The starting design was an antibody Fv that sat against a largely helical, positively charged surface of small ribosomal subunit protein bS20 from Rhodopseudomonas palustris.

Target sequence: MANTTSAKKATRKIARRTIVNKSRRTQMRGAVRTVEEAIAKGDRDAAVKAMTRCEPELMQAAQRNIIHRNAASRKVSRLTQKIAKLAK

Starting design: VH: QVQLQQSGPRLVRPSQTLSLTCAISGDSVSSTDADWSWIRQSPSRGLEWLGRTVYYSKWGDDYAVSVKSRITVNPDTSRNQFTLQLNSVTPEDTALYYCARIYSVDYSFADIFDYWGQGTLVTVSS VL: QSALTQPASVSGSPGQSITISCTGTSSDGGRYYSVSWYQQHPDKAPKVLLYEDDERASGVSSRFSGSKSGNTASLTISGLQAEDQADYHCSSVNSRRGEVFGGGTKLTVL

This is the structural model for those sequences.
Amino acid sequence: MANTTSAKKATRKIARRTIVNKSRRTQMRGAVRTVEEAIAKGDRDAAVKAMTRCEPELMQAAQRNIIHRNAASRKVSRLTQKIAKLAK
Amino acid sequence: QVQLQQSGPRLVRPSQTLSLTCAISGDSVSSTDADWSWIRQSPSRGLEWLGRTVYYSKWGDDYAVSVKSRITVNPDTSRNQFTLQLNSVTPEDTALYYCARIYSVDYSFADIFDYWGQGTLVTVSS
Amino acid sequence: QSALTQPASVSGSPGQSITISCTGTSSDGGRYYSVSWYQQHPDKAPKVLLYEDDERASGVSSRFSGSKSGNTASLTISGLQAEDQADYHCSSVNSRRGEVFGGGTKLTVL
Repeated sequence: MANTTSAKKATRKIARRTIVNKSRRTQMRGAVRTVEEAIAKGDRDAAVKAMTRCEPELMQAAQRNIIHRNAASRKVSRLTQKIAKLAK
Repeated sequence: QVQLQQSGPRLVRPSQTLSLTCAISGDSVSSTDADWSWIRQSPSRGLEWLGRTVYYSKWGDDYAVSVKSRITVNPDTSRNQFTLQLNSVTPEDTALYYCARIYSVDYSFADIFDYWGQGTLVTVSS
Repeated sequence: QSALTQPASVSGSPGQSITISCTGTSSDGGRYYSVSWYQQHPDKAPKVLLYEDDERASGVSSRFSGSKSGNTASLTISGLQAEDQADYHCSSVNSRRGEVFGGGTKLTVL
């Protein structure tokens, strides 16, 4: 059996990181949801405004290794294309 | 009701190019919500993702490292389909080939393979 | 050489719970992101069960649940039924290899 003091400290550190990452993932999803809801309404101005928050959240998630950087870039590109297709 | 219908030859000789086609109904190959992939399955290697379409730009991870030098995955918007070309095949490329959609679910950007073609068993032999 | 290691087979009796593991190697320095799980019955294409480690796809029974700790993800099937007999595959994204699948697990219902 591993040393209980060192093993307990490592276990607590892993648990704390898991909780923080789930919270950051939820925050990132909320930012994406706000953009996608504005797109669904056809509200270009709201979608552009929401995107100014969403893009940094996606890039921060990638920097924190919650998602792959290419997945973040791909999502930003796709949301931007959807916004550009809204009327006007 | 997305459906993927595969077509292409079942027998290919070594050193030739394996070409398969996947026709899409119920969605567009140019959809901004999806990528279109090829996956193969063999008893020895299980499921193996090969690559995806990239409509206007390359993302350095669009093809599996193992086949990157030999593979091309191309969309065809006029026919609403996409193709696999795998060059210089060997018997080790014998597998059941699937096309599949990679799609982000709801407000998530988790990539999942949510619709699959029927599968095409391709044998590479002399 | 799958990047994700799964047991080759597991078995259980009707009504029991079973767990299938999926562990990513980190020997090449590659990072693994969220995990998805697929069920594949004989002669059928795979069907998605879970994504983002623990989210159920639409129409998937609550008997299927998932978790992830470090580089190991788990699929748990509770209340095992004969229809659960199938192959199960995990998938993830690896920072060096792209989309990757586990080797697959054959579940036998006894």

Every structure and outcome here was predicted by computation, not measured. Residues are numbered sequentially along each chain, without an antibody numbering scheme.

Heavy-chain D33, D35 and D61 formed salt bridges with target K82, R78 and R74, respectively. In CDR-H3, Y107 lay against target R33 and E36, while F109 rested on a mostly hydrophobic patch of target M28, V32, L58, I67 and K75. Light-chain R31, Y33 and V93 covered the target loop from N65 to H68, and light-chain E55 paired with target R29. This design was the first lead, and each mutant was built on the lead of the moment.

## Mutant 1: heavy-chain D35→L

The predicted effect of D35→L was reduced target engagement relative to the starting design. This CDR-H1 aspartate had paired with target R78, and with leucine the binder could not be placed reliably. Leucine is similar in size but cannot balance an arginine's charge, which probably explains the loss. D35 stayed.

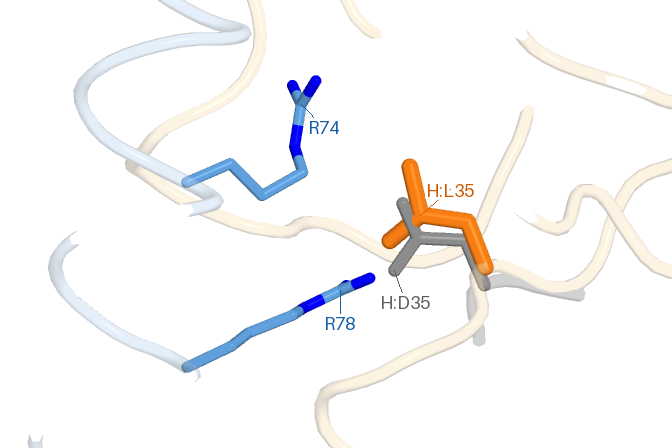
Heavy-chain D35→L laid onto the earlier pose, with the old side chain gray, the new one orange, and target R74 and R78 blue. In every panel, a dashed line is a polar contact in that particular model; the description keeps to bonds found in a majority of the models.

## Mutant 2: heavy-chain D61→S/D106→R/F109→V

The way I see it, D61→S/D106→R/F109→V was a large gain for predicted binding. In CDR-H2, S61 gave up the aspartate's links to target N70 and R74. In CDR-H3, R106 grazed target E36 and A40, where the aspartate had made no consistent contact. V109 kept only target M28 and I67 from the phenylalanine's patch.

New hydrogen bonds appeared nearby, from heavy-chain S104 and V105 to target K75 and from heavy-chain Y107 to target E36. Perhaps the smaller valine let the loop settle, or removing D106 eased repulsion from target E36, but the three substitutions cannot be separated. All were carried forward into the current lead.

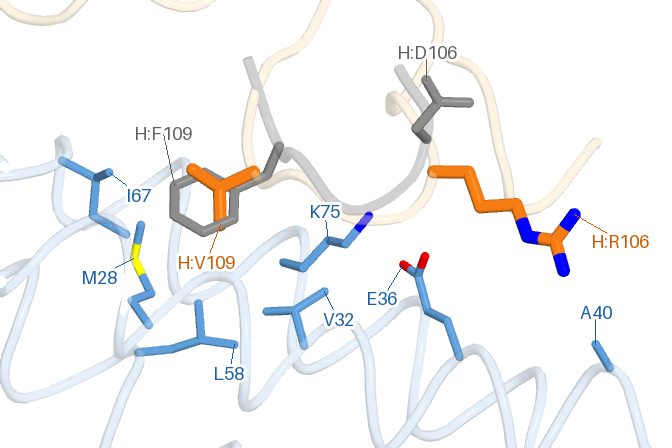
Heavy-chain F109→V and D106→R with target M28, V32, E36, A40, L58, I67 and K75.

## Mutant 3: heavy-chain D35→E

Benchmarked against the current lead, D35→E ranked lower for predicted binding and was dropped. The longer glutamate reached target R74 as well as R78, and heavy-chain S104 and D111 also picked up R78. However, heavy-chain T32 lost its backbone hydrogen bond to that arginine. The geometry around target R78 may matter more than extra salt bridges.

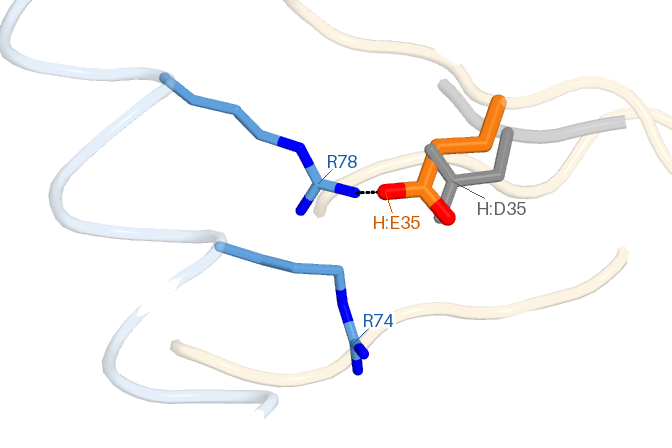
Heavy-chain D35→E with target R74 and R78.

## Mutant 4: heavy-chain Y107→F

For Y107→F, predicted affinity was similar to that of the current lead. Phenylalanine kept the tyrosine's packing against target R33, E36 and E37 and its backbone hydrogen bond to E36, suggesting that the hydroxyl added little. Light-chain D53 lost a salt bridge to target R25 at no evident cost. Tyrosine was retained.

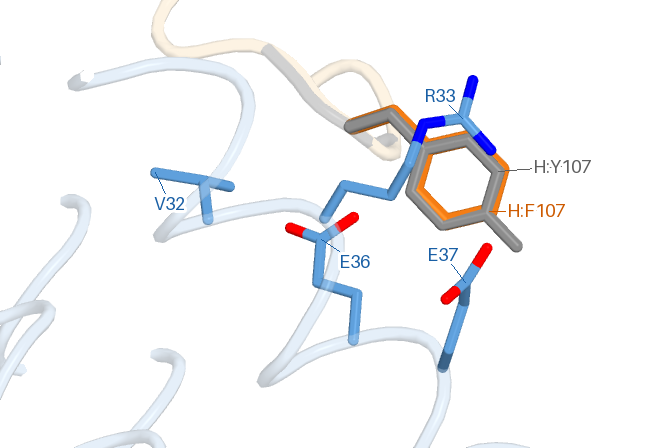
Heavy-chain Y107→F with target V32, R33, E36 and E37.

## Mutant 5: heavy-chain D111→Y

Following D111→Y, the modelled complex showed impaired binding, so the current lead stood. This CDR-H3 position traded a salt bridge with target R74 for packing against it. New links from heavy-chain A34 to target R78 and heavy-chain D35 to target R74 did not compensate. A bulky ring seems a poor partner for this charged spot.

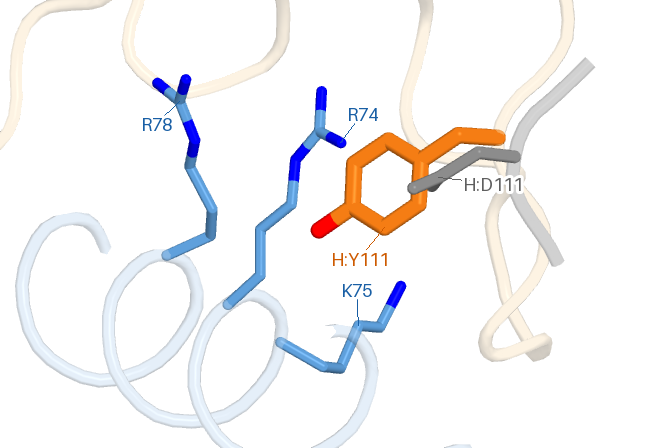
Heavy-chain D111→Y with target R74, K75 and R78.

## Mutant 6: heavy-chain Y56→P/V109→K, light-chain E55→P

Carrying heavy-chain Y56→P/V109→K and light-chain E55→P, the binder was predicted to hold the target far more weakly than the current lead did. Heavy-chain Y56 had rested on target R74, S77 and R78, heavy-chain V109 had touched target M28 and I67, and light-chain E55 had paired with target R29.

The mutant had no dependable binding position and was discarded. Prolines can distort loops, and lysine is ill suited to a greasy patch on a basic protein, but no single substitution can be blamed.

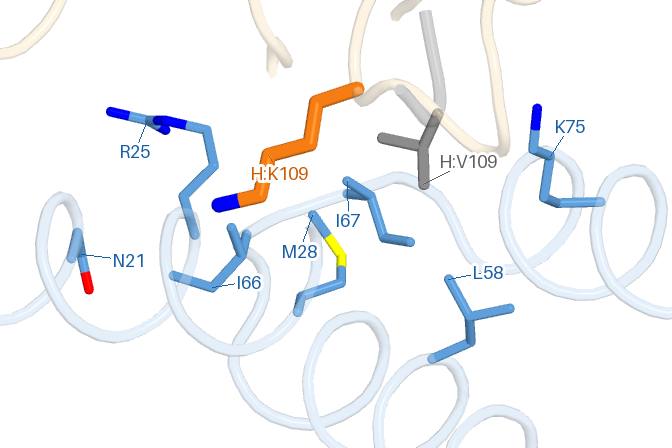
Heavy-chain V109→K laid onto the earlier pose, with target residues including M28, L58, I67 and K75.

## Mutant 7: heavy-chain D111→Q

D111→Q left computed target engagement comparable to that of the current lead. Glutamine replaced the salt bridge to target R74 with a hydrogen bond, so a neutral polar partner apparently sufficed. At target K75, heavy-chain V109 gained packing as heavy-chain S104 lost its hydrogen bond. Light-chain Y33 and D53 also let go of target I66 and R25. The substitution was not kept.

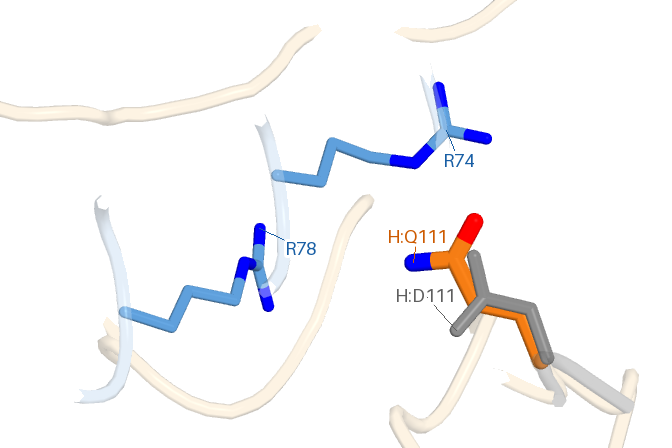
Heavy-chain D111→Q with target R74 and R78.

## Mutant 8: light-chain N94→S

I read N94→S as a non-event for predicted binding. Both side chains at this CDR-L3 position only brushed target H68, so there was probably little to lose. Light-chain Y33 slipped off target I66 without an apparent penalty, and the current lead was unchanged.

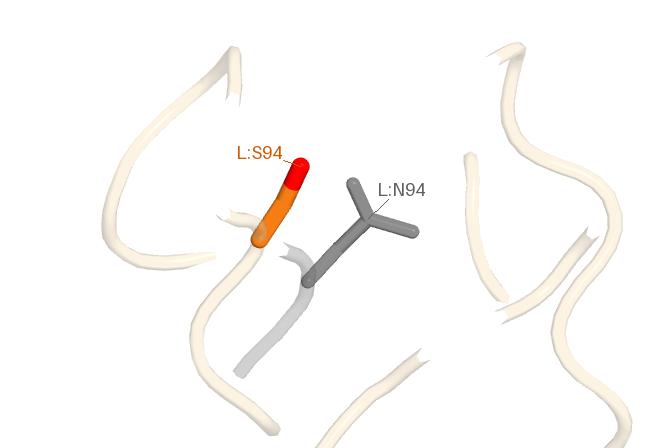
Light-chain N94→S, with no target residue close enough to be drawn.

## Mutant 9: light-chain S95→Q

Set against the current lead, S95→Q ranked about equally for predicted binding. Serine had skimmed target H68, whereas the glutamine mutant made a backbone hydrogen bond to it. Such a bond at the edge of an interface may simply replace one with water. Serine stayed.

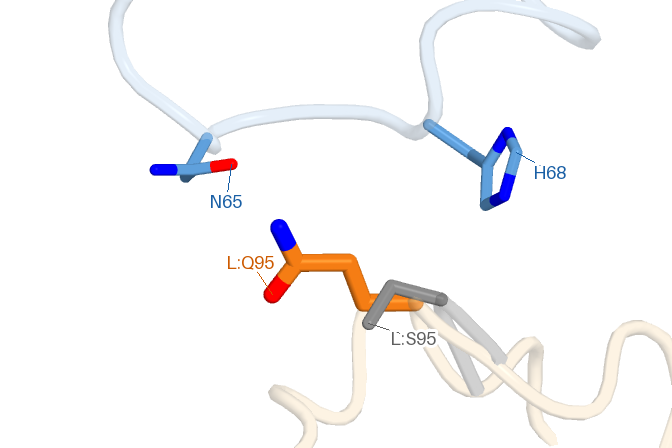
Light-chain S95→Q with target N65 and H68.

## Mutant 10: heavy-chain Y107→I

With Y107→I, expected affinity was far lower than that of the current lead. Isoleucine still touched target R33 but lost E36 and E37, including the backbone hydrogen bond. Neighbouring CDR-H3 contacts shifted around target K75 and R78, and heavy-chain Y56 left target S77.

Since phenylalanine had been tolerated, the likely requirement is a flat ring that spans the helix surface, which a shorter, branched side chain cannot do. Y107 was kept.

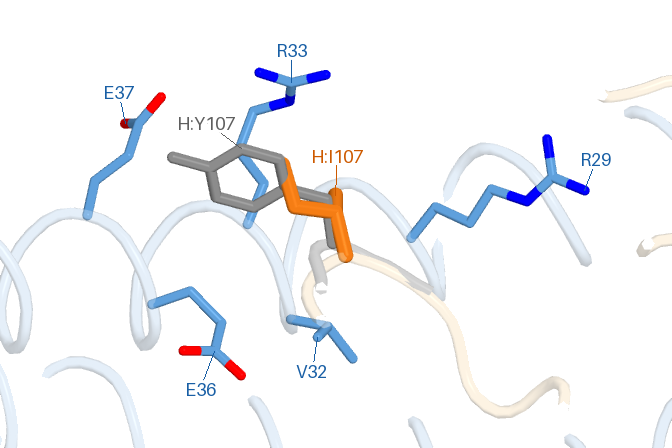
Heavy-chain Y107→I with target R29, V32, R33, E36 and E37.

## Mutant 11: heavy-chain R52→D

After R52→D, the complex showed severely impaired predicted binding. This CDR-H2 arginine had sat close to the like-charged target R74, so an acid might have seemed a natural fit. Instead, no trustworthy arrangement of the complex emerged. The contacts do not explain this, though R52 may support the binder's own loops. It stayed in place.

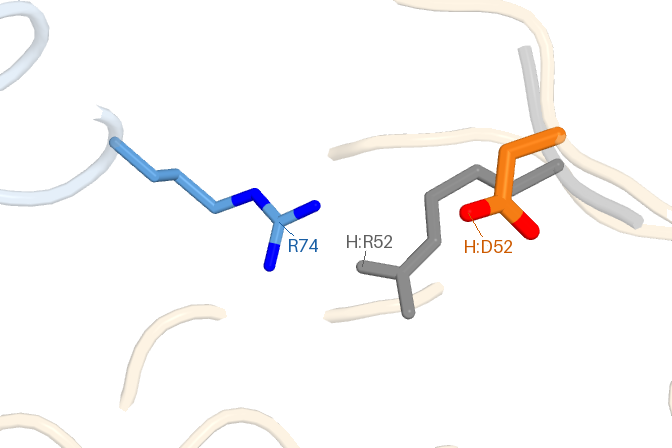
Heavy-chain R52→D with target R74.

## Mutant 12: light-chain R31→L

With R31→L, the binder formed a weaker modelled interaction than the current lead, and the mutant was set aside. The CDR-L1 arginine had leaned on target N65, while leucine found no lasting contact. The salt bridge from light-chain D53 to target R25 also went, although its loss had been tolerated before. Leucine probably lacked the reach or polarity to meet the target loop.

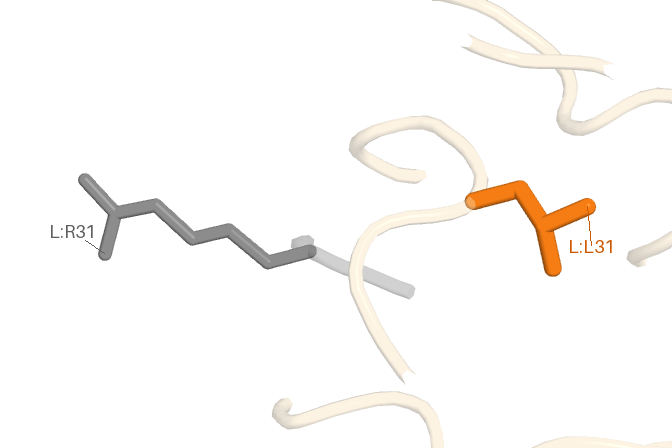
Light-chain R31→L, with the old binder laid onto the new pose and no target residue close enough to be drawn.

## Mutant 13: light-chain E52→W

The effect of E52→W was improved predicted engagement over the current lead. This CDR-L2 position gave up a salt bridge with target R29, but tryptophan spread across target R25, M28 and R29 and made a backbone hydrogen bond to R25. Heavy-chain Y107 also gained a backbone hydrogen bond to target R29.

A broad indole can lie against both methionine and arginine, which plausibly outweighed the lost charge pair. This mutant became the current lead.

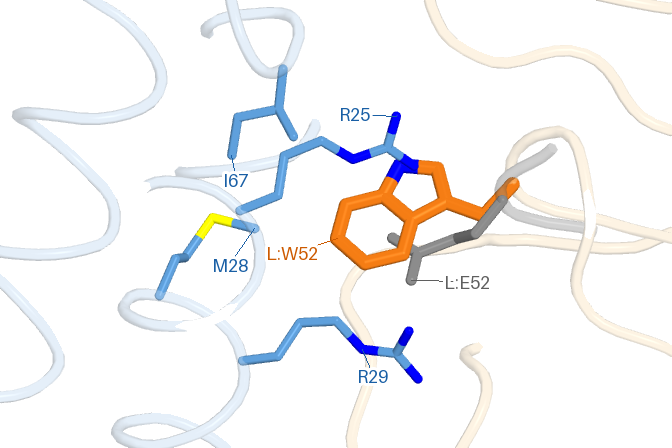
Light-chain E52→W with target R25, M28, R29 and I67.

## Mutant 14: light-chain W52→Y

To my eye, W52→Y was a loss for predicted binding. Tyrosine still lay against target R25 and R29, but it missed M28 and the backbone hydrogen bond to R25. Tryptophan's larger surface seems to offer something a single ring cannot, and W52 remained.

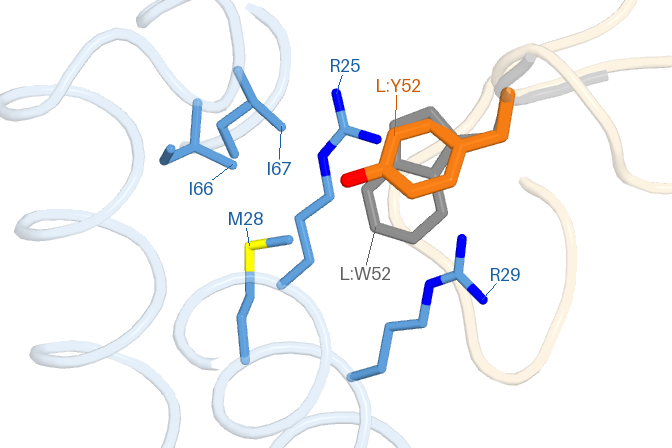
Light-chain W52→Y with target R25, M28, R29, I66 and I67.

## Mutant 15: heavy-chain D35→E/R106→Y/Y107→R

Compared with the current lead, D35→E/R106→Y/Y107→R ranked far lower for predicted binding and was dropped. D35 had paired with target R78, R106 had grazed target E36 and A40, and Y107 had engaged target R29, R33, E36 and E37. The mutant could not be positioned with any certainty.

D35→E had already been unfavorable alone, and Y107→R removed a seemingly important ring while adding positive charge near target R33. The share due to each substitution remains unknown.

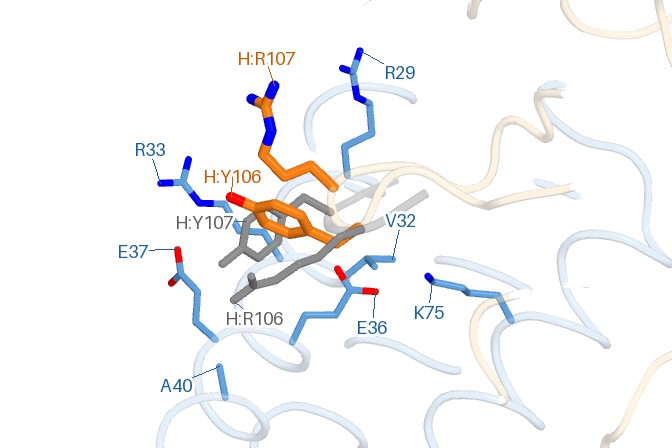
Heavy-chain Y107→R and R106→Y with target residues including R29, R33, E36, E37 and A40.

## Mutant 16: light-chain S95→D

For S95→D, computed affinity was similar to that of the current lead. Aspartate, like serine, made only glancing contact with target H68. Together with the glutamine result, this suggested a tolerant position, and serine was again retained.

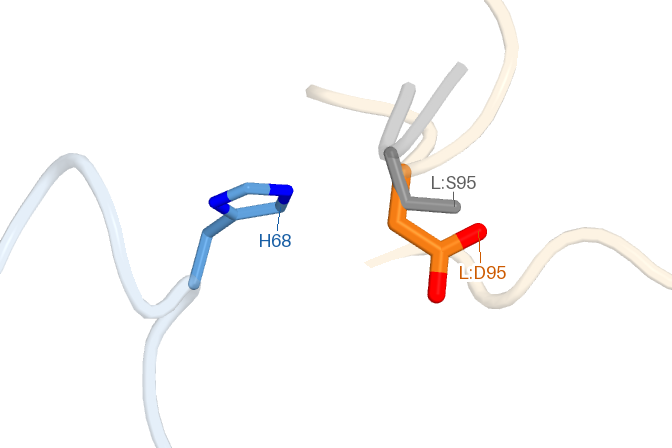
Light-chain S95→D with target H68.

## Mutant 17: heavy-chain D111→E

Following D111→E, the complex showed improved predicted binding over the current lead. Aspartate had paired only with target R74, whereas glutamate lay along R74 and formed salt bridges with both R74 and R78. Heavy-chain R52 also came to rest on target R74, close to the like-charged R78. The extra methylene probably let a single acid serve both arginines, and the substitution was kept.

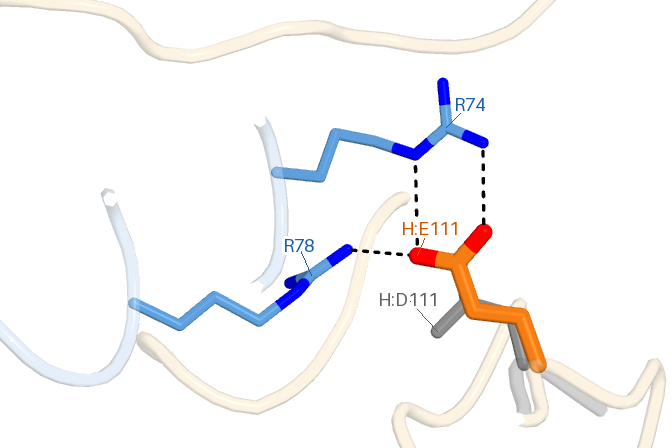
Heavy-chain D111→E with target R74 and R78.

## What the predictions favor

The best design overall was mutant 17, carrying heavy-chain D61→S/D106→R/F109→V/D111→E and light-chain E52→W. Its predicted binding was far better than that of the starting design, and its interface was modelled with confidence.

Final design: VH: QVQLQQSGPRLVRPSQTLSLTCAISGDSVSSTDADWSWIRQSPSRGLEWLGRTVYYSKWGSDYAVSVKSRITVNPDTSRNQFTLQLNSVTPEDTALYYCARIYSVRYSVAEIFDYWGQGTLVTVSS VL: QSALTQPASVSGSPGQSITISCTGTSSDGGRYYSVSWYQQHPDKAPKVLLYWDDERASGVSSRFSGSKSGNTASLTISGLQAEDQADYHCSSVNSRRGEVFGGGTKLTVL

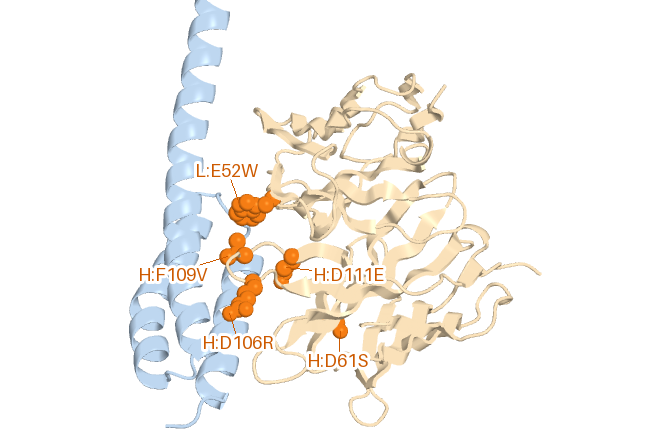
The whole final complex, with the target pale blue, the binder pale orange, and side chains that differ from the start as orange spheres.

Along the target's basic stretch from R74 to K82, the predictions favor acids of particular lengths: aspartate at heavy-chain 35 and glutamate at heavy-chain 111, alongside the untested heavy-chain D33. Along the helix from target R25 to E37, they favor aromatic surfaces: tyrosine or phenylalanine at heavy-chain 107 and tryptophan at light-chain 52.

Between these regions, the favored CDR-H3 hydrogen-bonds to target K75 and sets a small hydrophobic V109 against target M28 and I67, although that valine was only introduced together with heavy-chain S61 and R106. Light-chain R31, Y33 and V93 cover the target loop, with the long, polar arginine preferred to leucine. Light-chain 94 and 95 appear tolerant.

The predictions argue against leucine or glutamate at heavy-chain 35, tyrosine at heavy-chain 111, losing the ring at heavy-chain 107, and shrinking the one at light-chain 52. They also disfavor combining loop prolines with a lysine at the hydrophobic patch, and turning heavy-chain R52 into aspartate merely because it sits beside a target arginine.